The target is the Histidine phosphotransferase ChpT C-terminal domain-containing protein from Rhodobacterales.

Target sequence: MPKDTTDLAALIGSRICHDLISPIGAISNGLELMSMGGTDSTSPEMQLINDSCVSAAARIRFFRIAFGSAGDAQRISQREVLAVLRDLDAGSRVKTDWQVTGDLPRHEVQLAFLVLMCIESTMPRGGSVVVHWSDGRFRIEGTSPRLTIQPELWSVLTDNAEDVEISPAMVQFALLRVLLRDTERTLACHPEDDRLLVVV

Starting minibinder sequence: DDDDDDDDEFKKAFKKNLKKILKKTKKQIKLIDDWIDDLEDSDDDDDDDEEISKILIDVLKDEKDEIEDIIKLIKELIKQ

The two are predicted to dock like this:
Amino acid sequence: MPKDTTDLAALIGSRICHDLISPIGAISNGLELMSMGGTDSTSPEMQLINDSCVSAAARIRFFRIAFGSAGDAQRISQREVLAVLRDLDAGSRVKTDWQVTGDLPRHEVQLAFLVLMCIESTMPRGGSVVVHWSDGRFRIEGTSPRLTIQPELWSVLTDNAEDVEISPAMVQFALLRVLLRDTERTLACHPEDDRLLVVV
Amino acid sequence: DDDDDDDDEFKKAFKKNLKKILKKTKKQIKLIDDWIDDLEDSDDDDDDDEEISKILIDVLKDEKDEIEDIIKLIKELIKQ
Repeated sequence: MPKDTTDLAALIGSRICHDLISPIGAISNGLELMSMGGTDSTSPEMQLINDSCVSAAARIRFFRIAFGSAGDAQRISQREVLAVLRDLDAGSRVKTDWQVTGDLPRHEVQLAFLVLMCIESTMPRGGSVVVHWSDGRFRIEGTSPRLTIQPELWSVLTDNAEDVEISPAMVQFALLRVLLRDTERTLACHPEDDRLLVVV
Repeated sequence: DDDDDDDDEFKKAFKKNLKKILKKTKKQIKLIDDWIDDLEDSDDDDDDDEEISKILIDVLKDEKDEIEDIIKLIKELIKQ
């Protein structure tokens, strides 16, 4: 676990840099290849640049919510959530089915997005996630033929474990724990053979 | 001294595609600026941690600088 707020912020910053370096670099590489050859609107280089632009924008929009500060008055529409997730799904092995209707307070969407990141970490070979909301609680279920669950990481959320090393790649566990404490919410994790249900 | 009309048509299509990419890349700058504005606005109302906002703003400014370099490259390619 990060020792203090500065350590947590450094982990978040490292995660942002890491996740944006690939799509930004792909744009640069595509442009460099195009400068060496002729042009074609359907070329593989143009497609790579387009896909990388969408990926970078989608990640920025997602991280603004997942890592951002939320005010009580700010709400996020279903349409906005669907747009962000659709663009992320296009470049991902994990597909998210957001079944929540209507608008939610930004801090609720933040909570759900952090849970999505935690569940995604259990599905290195891809899978699907379904998100439901009712009675002030999320039910978020990941399904994958091969789940990789690290019990120590999840104990940070379920048991408030303290002696767990957290890398930038797993920063969502540290931040989610802070949010659960600040909102006095609990998280339950129910792993099965090829499914993982999280209720928060 | 190349006066090949086919080259001129290819250059037109190339520039048109680069202008589309420039617009998409500028959108990334806007998204980052919006996020920085959120963090700075939270600082004015300060419920919590000003220190996290400062660190994140610095990271976002570094990413913005990298994207600005891409925009410069696109503009140079359009000029050719």

All structures and binding effects described here come from computation, not from experiment.

## Candidate 1: position 56

L56->I, in the binder's second helix, is predicted to bind better than the starting design, our first baseline. Leucine rests against target I12, while isoleucine reaches both I12 and I16. Nearby, binder I52 gains contact with target I12, and binder D48 and E51 engage target T5, the former through a hydrogen bond. Branching closer to the backbone may fit this hydrophobic patch more snugly. The edit joins the baseline.

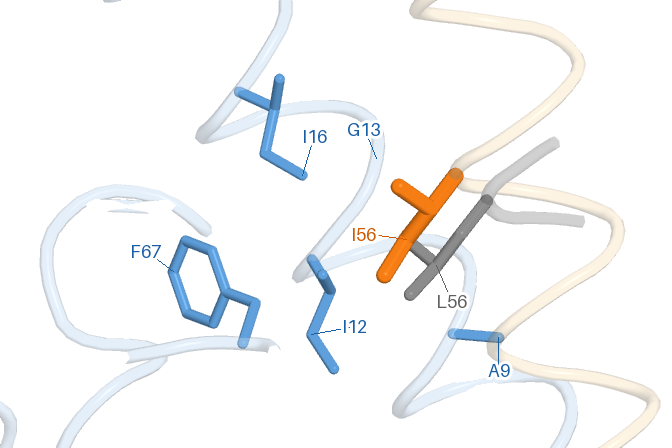
L56->I near target I12 and I16, with the old side chain in gray, the new one in orange and target residues in blue. The close-ups each come from a single predicted structure, whose polar contacts are dashed; a bond that most other predictions lack is treated as absent in the text.

## Candidate 2: position 70

I70->Y, farther along helix 2, underperforms the baseline in silico. Isoleucine lies against target I27 and S28. Tyrosine keeps I27 but trades S28 for target L31, and binder L77 picks up target M34. A bulky ring with a polar tip probably suits this spot less well than a compact aliphatic group, so I70 stays.

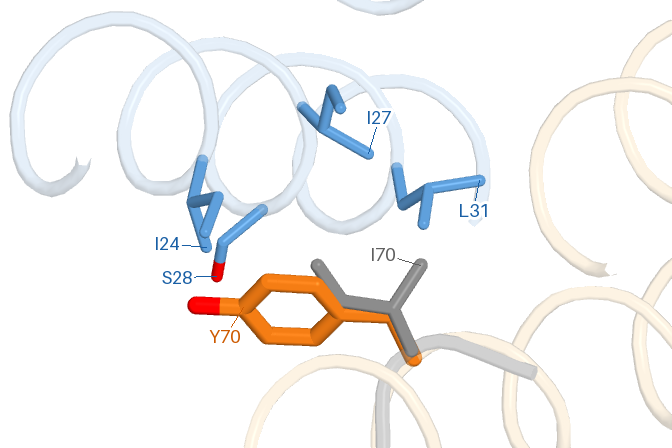
I70->Y beside target I24, I27, S28 and L31.

## Candidate 3: position 24

With K24->F in helix 1, predicted binding is weaker. Lysine donates a hydrogen bond to target N50 and leans on target C53, whereas phenylalanine retains only the C53 contact. Binder K27 no longer sits near the like charge of target R61, but any relief seems too small to pay for the missing hydrogen bond. The edit is dropped.

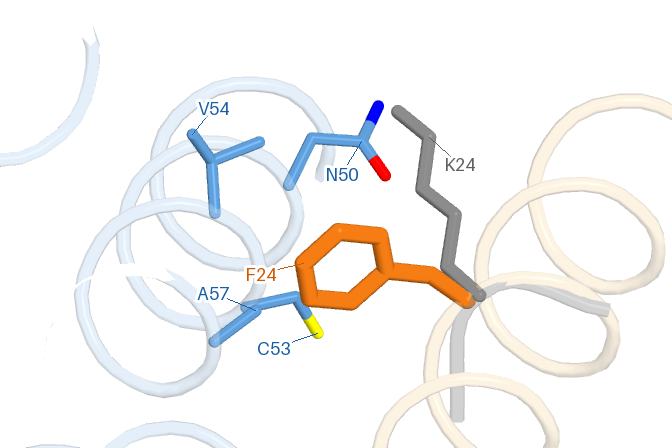
K24->F with target N50, C53, V54 and A57.

## Candidate 4: position 25

The helix 1 edit T25->A comes out behind in the prediction and is discarded. Threonine only grazes target C53, and alanine has no lasting partner. Elsewhere, binder I52 loses target I12, and binder K27 is no longer close to target R61. These contacts do not clearly explain the result.

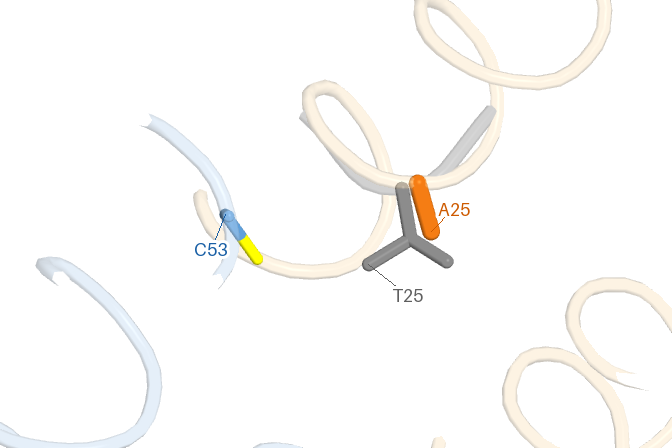
T25->A next to target C53.

## Candidate 5: position 35

W35->H, also in helix 1, is expected to be a far weaker binder. In the baseline, tryptophan spreads across target I16, F63 and R64. The histidine variant cannot be placed reliably on the target, so its contacts are unknown. A smaller, more polar ring plausibly cannot replace the broad surface that the indole buries. W35 is retained.

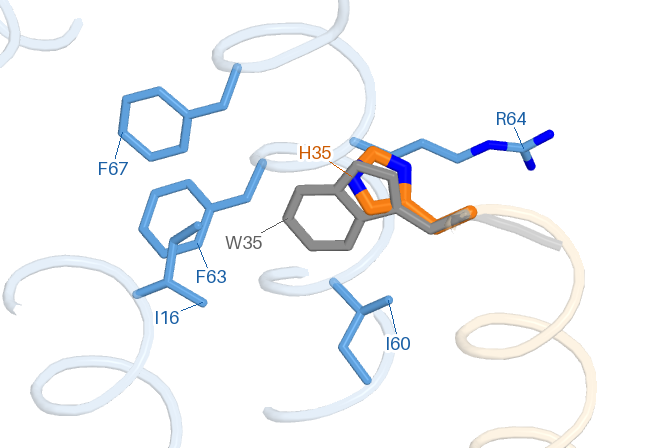
W35->H, with the variant overlaid on the baseline's pose, among target I16, I60, F63, R64 and F67.

## Candidate 6: position 38

D38->T, late in helix 1, is predicted to bind worse. Aspartate forms salt bridges with target R64 and R106, while neutral threonine offers just a hydrogen bond to R64. Binder I52 also loses its contact with target I12. The likely lesson is that these arginines prefer a negative charge to a merely polar partner. The baseline stands.

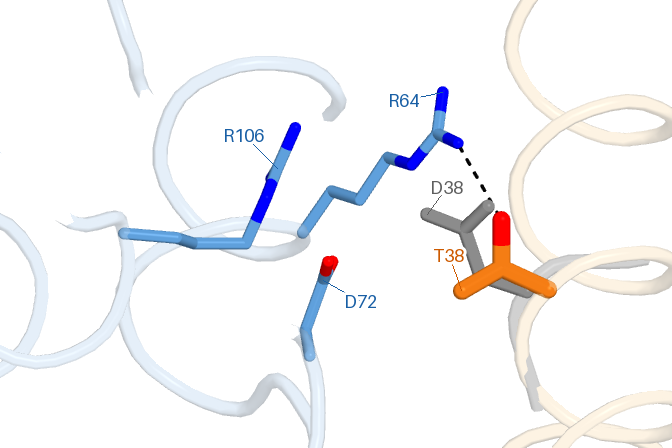
D38->T near target R64, D72 and R106.

## Candidate 7: positions 14 and 32

The helix 1 pair F14->V + I32->F underperforms in silico, and neither edit is kept. Binder F14 covers target M34, T39 and M46, but the shorter valine meets only target S41. At binder position 32, phenylalanine keeps target I60 and adds target L20. Methionines pack well against aromatic rings, so losing them could be the cost, although the two edits cannot be judged separately.

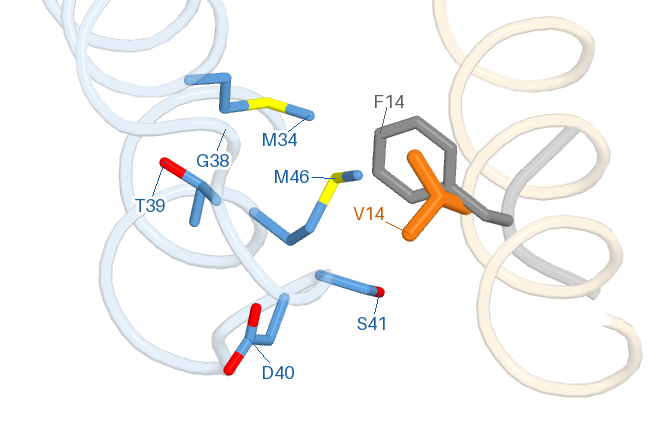
F14->V among target M34, T39, S41 and M46.

## Candidate 8: position 52

Predicted binding is weaker after I52->V in helix 2. Valine, one carbon smaller, still touches target T5 and A9 but no longer reaches target I12. Binder D48 and E51 also let go of target T5, while binder Q28 gains target I60. The extra carbon appears to help seat this end of the helix, and isoleucine remains.

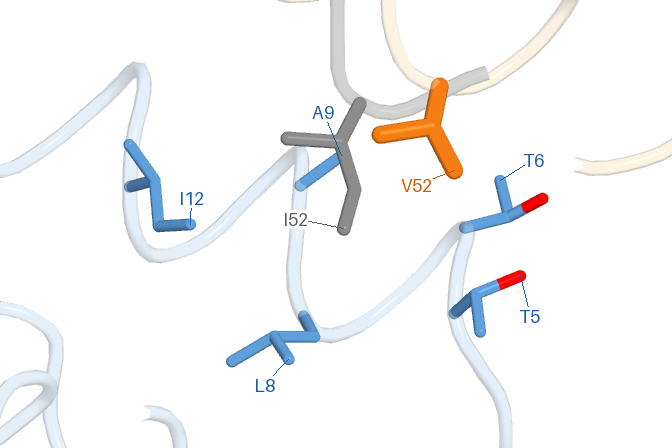
I52->V facing target T5, A9 and I12.

## Candidate 9: position 21

I21->L, in helix 1, comes out far behind in the prediction and is rejected. Isoleucine contacts target M46 and I49, and leucine keeps only I49. Binder F14 and N17 lose target M46 as well, and the hydrogen bond from binder K24 to target N50 disappears. The two side chains are the same size, which suggests that a change in branching alone can unsettle this whole stretch.

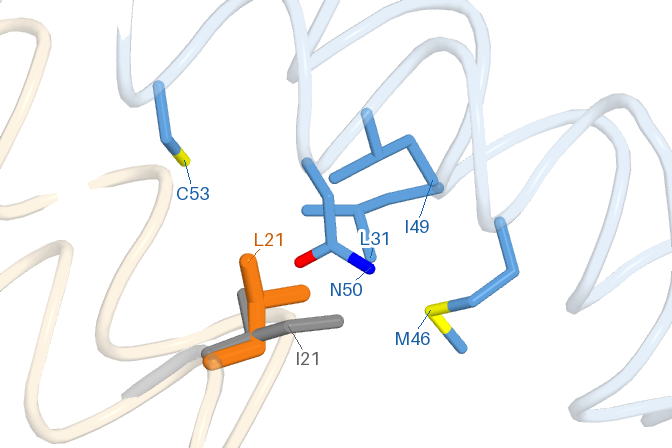
I21->L with target M46, I49, N50 and C53.

## Candidate 10: position 34

D34->Q in helix 1 leaves predicted binding about the same. Aspartate makes only glancing contact with target R64, whereas the longer glutamine forms a hydrogen bond to it. That bond may simply offset the loss of a negative charge near the arginine. The baseline keeps D34.

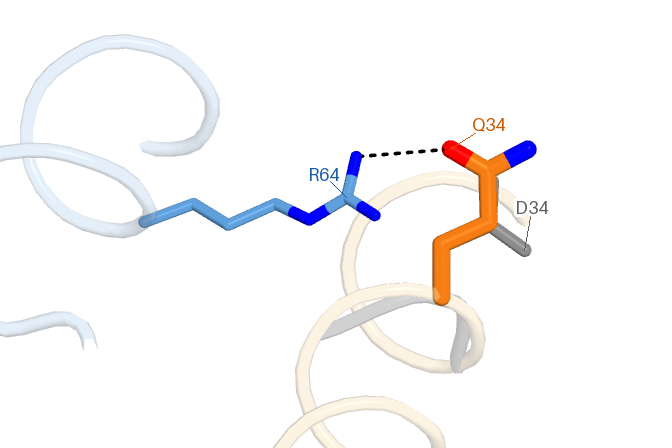
D34->Q alongside target R64.

## Candidate 11: positions 2 and 38

D2->P + D38->E outperforms the baseline in silico. Binder position 2, in the N-terminal loop, has no persistent target contact before or after. In helix 1, glutamate preserves the salt bridges that aspartate makes with target R64 and R106. Its extra reach might allow more comfortable geometry, but the partners are unchanged and neither edit is tested alone, so the cause stays open. Both are carried forward.

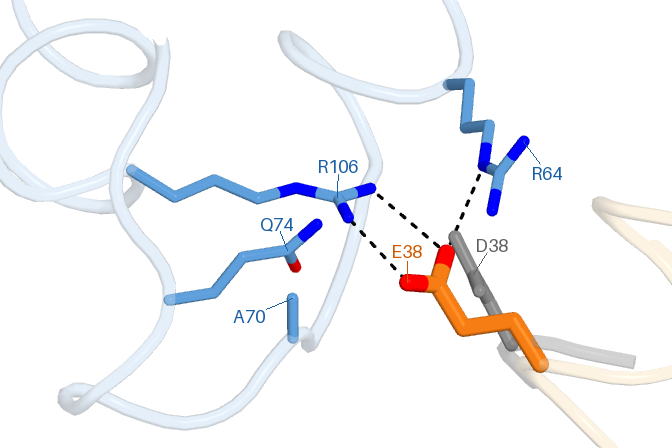
D38->E near target R64, Q74 and R106.

## Candidate 12: position 24

K24->N is expected to be a stronger binder than the updated baseline. Asparagine gives up lysine's contact with target C53 but keeps the hydrogen bond to target N50. Along helix 1, binder L18 now meets target M46, and binder K20 and I21 settle against target N50. A shorter hydrogen-bonding side chain may let the helix sit closer, and the phenylalanine result also points to N50 as the partner that matters. N24 enters the baseline.

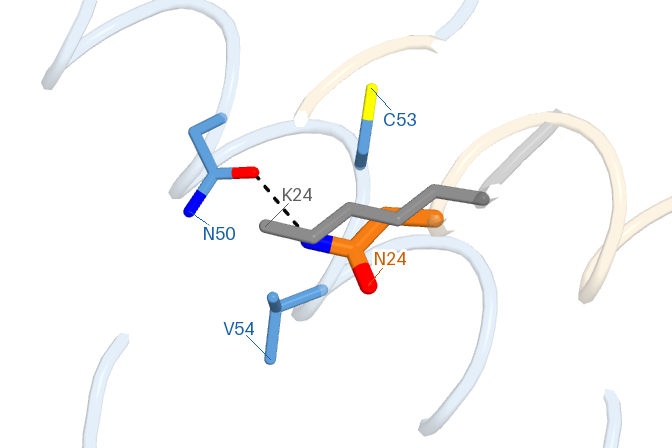
K24->N beside target N50, C53 and V54.

## Candidate 13: position 35

W35->F is predicted to bind far worse. Tryptophan in this baseline rests on target I60, F63 and R64, and phenylalanine loses I60. Farther along helix 1, binder K20, I21 and N24 all part from target N50, with N24 touching target C53 instead. Taken with the histidine variant, this suggests that aromatic character is not enough and that the indole's size and shape matter. Tryptophan stays.

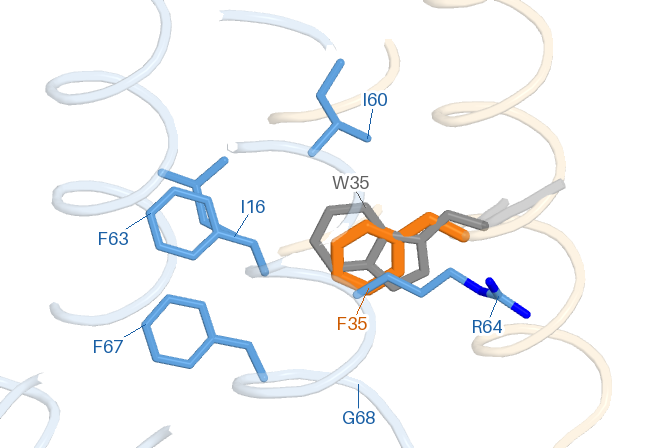
W35->F among target I16, I60, F63, R64 and F67.

## Candidate 14: positions 27 and 48

K27->Y + D48->L comes out about level in the prediction. In helix 1, tyrosine reaches target A57, where lysine has no stable contact. In helix 2, leucine gives up aspartate's hydrogen bond to target T5 but lies against both T5 and target L8. Binder I55 gains target A10, binder I52 loses target T5, and binder D46 approaches the like charge of target D182. Gains and losses may cancel, and neither edit is adopted.

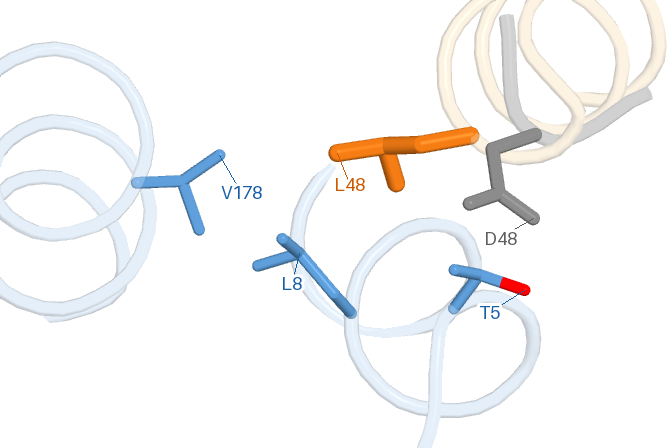
D48->L near target T5, L8 and V178.

## Candidate 15: positions 55 and 63

With I55->Q + E63->D in helix 2, predicted binding is essentially unchanged. Glutamine keeps isoleucine's contact with target A9 and adds target A10. Glutamate spans target L20, I21 and I24, while the shorter aspartate reaches only L20. Both positions may be tolerant, or the effects may oppose each other. The pair is set aside.

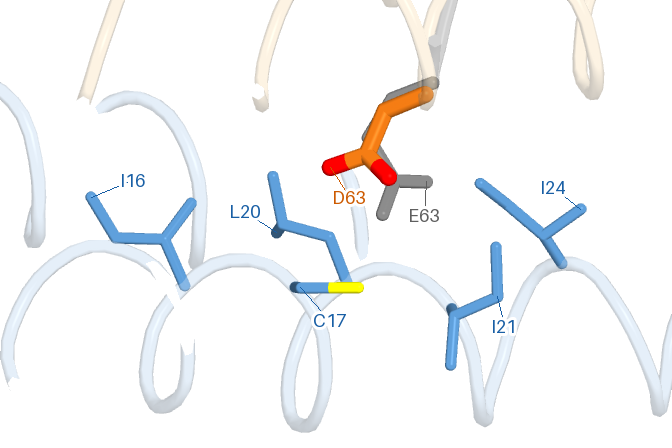
E63->D facing target L20, I21 and I24.

## Candidate 16: position 67

I67->R, in helix 2, performs on a par with the baseline in silico and is not kept. Arginine preserves the contact with target I24, probably through its long hydrocarbon stem, and adds a hydrogen bond to the backbone of target L20. Other contacts appear, including binder E66 with target I21, but binder L18 and K20 lose target M46 and N50, respectively. The exchange seems to be an even one.

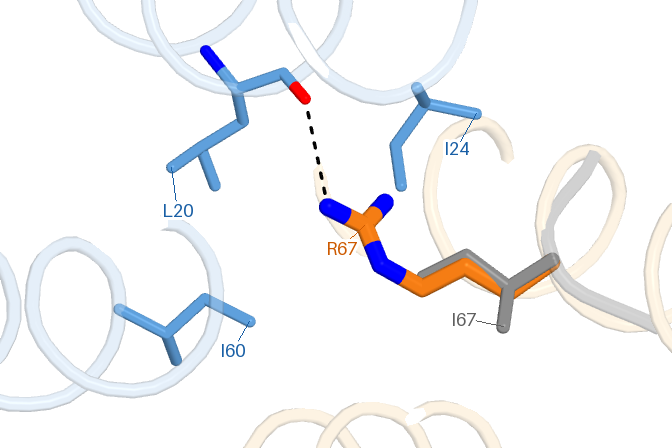
I67->R with target L20, I24 and I60.

## Candidate 17: position 49

D49->R, early in helix 2, is predicted to bind about as well as the baseline. Neither side chain holds on to the target, which probably explains why reversing the charge matters so little. Binder K20 loses target N50 without evident cost. D49 remains.

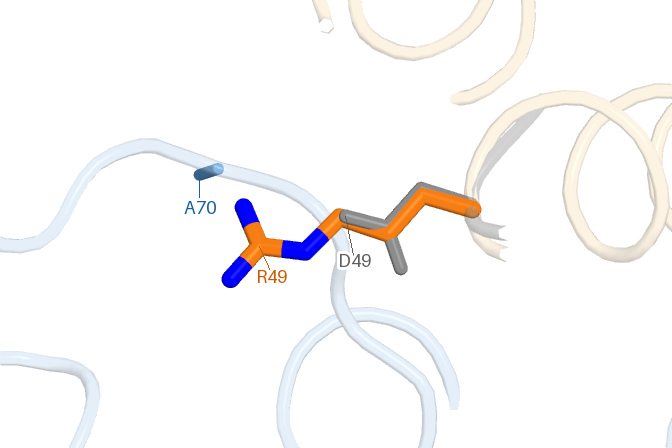
D49->R shown with target A70.

## Candidate 18: position 76

E76->W, near the end of helix 2, makes no clear difference to predicted binding and is left out. Glutamate has no regular target partner, and tryptophan merely brushes target S35. A large hydrophobic group presumably earns little where it finds so little surface to cover.

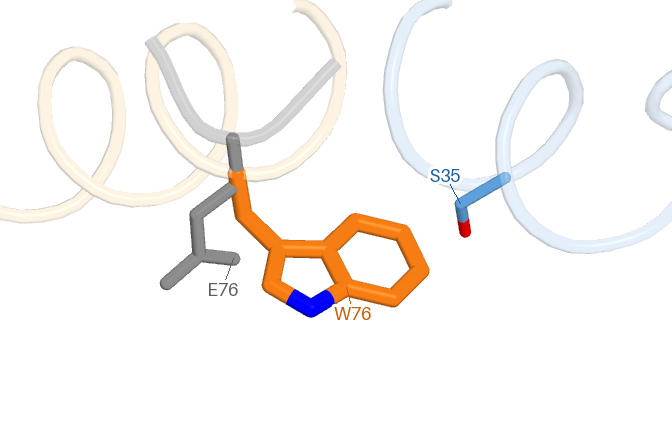
E76->W next to target S35.

## The resulting design

The best design overall is candidate 12, which carries D2->P + K24->N + D38->E + L56->I. It is predicted to bind far better than the starting design, and its interface is modelled with confidence.

Final sequence: DPDDDDDDEFKKAFKKNLKKILKNTKKQIKLIDDWIDELEDSDDDDDDDEEISKIIIDVLKDEKDEIEDIIKLIKELIKQ

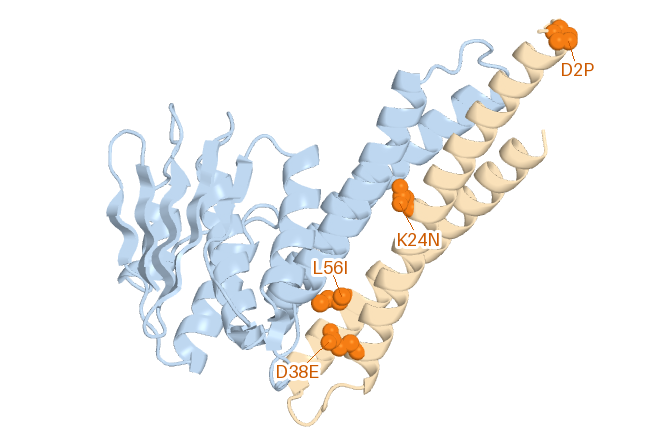
The whole final complex, with the target in pale blue, the binder in pale orange and side chains that differ from the start as orange spheres.

## What this target wants from a binder

The predictions favor two helices with closely fitted hydrophobic side chains and a few well-placed polar ones. On binder helix 1, the most sensitive positions tested are W35, against target I60, F63 and R64, and I21, against target I49 and N50. Binder position 24 does best with a short hydrogen-bonding partner for target N50, and position 38 with an acid for target R64 and R106. An aromatic residue at binder position 14 may suit target M34 and M46, though that evidence comes from a paired edit.

On binder helix 2, the predictions favor isoleucine at positions 52 and 56, around target I12, and at position 70, against target I24, I27 and S28.

The changes to avoid are a smaller ring at binder position 35, leucine at 21, phenylalanine at 24, loss of the charge at 38, trimming of T25 or I52, and tyrosine at 70. New hydrogen bonds from binder positions 34 and 67, a charge reversal at 49 and added bulk at 76 bring no predicted gain. Against this target, the modelled benefit seems to lie in refining the length and branching of side chains that already sit at the interface.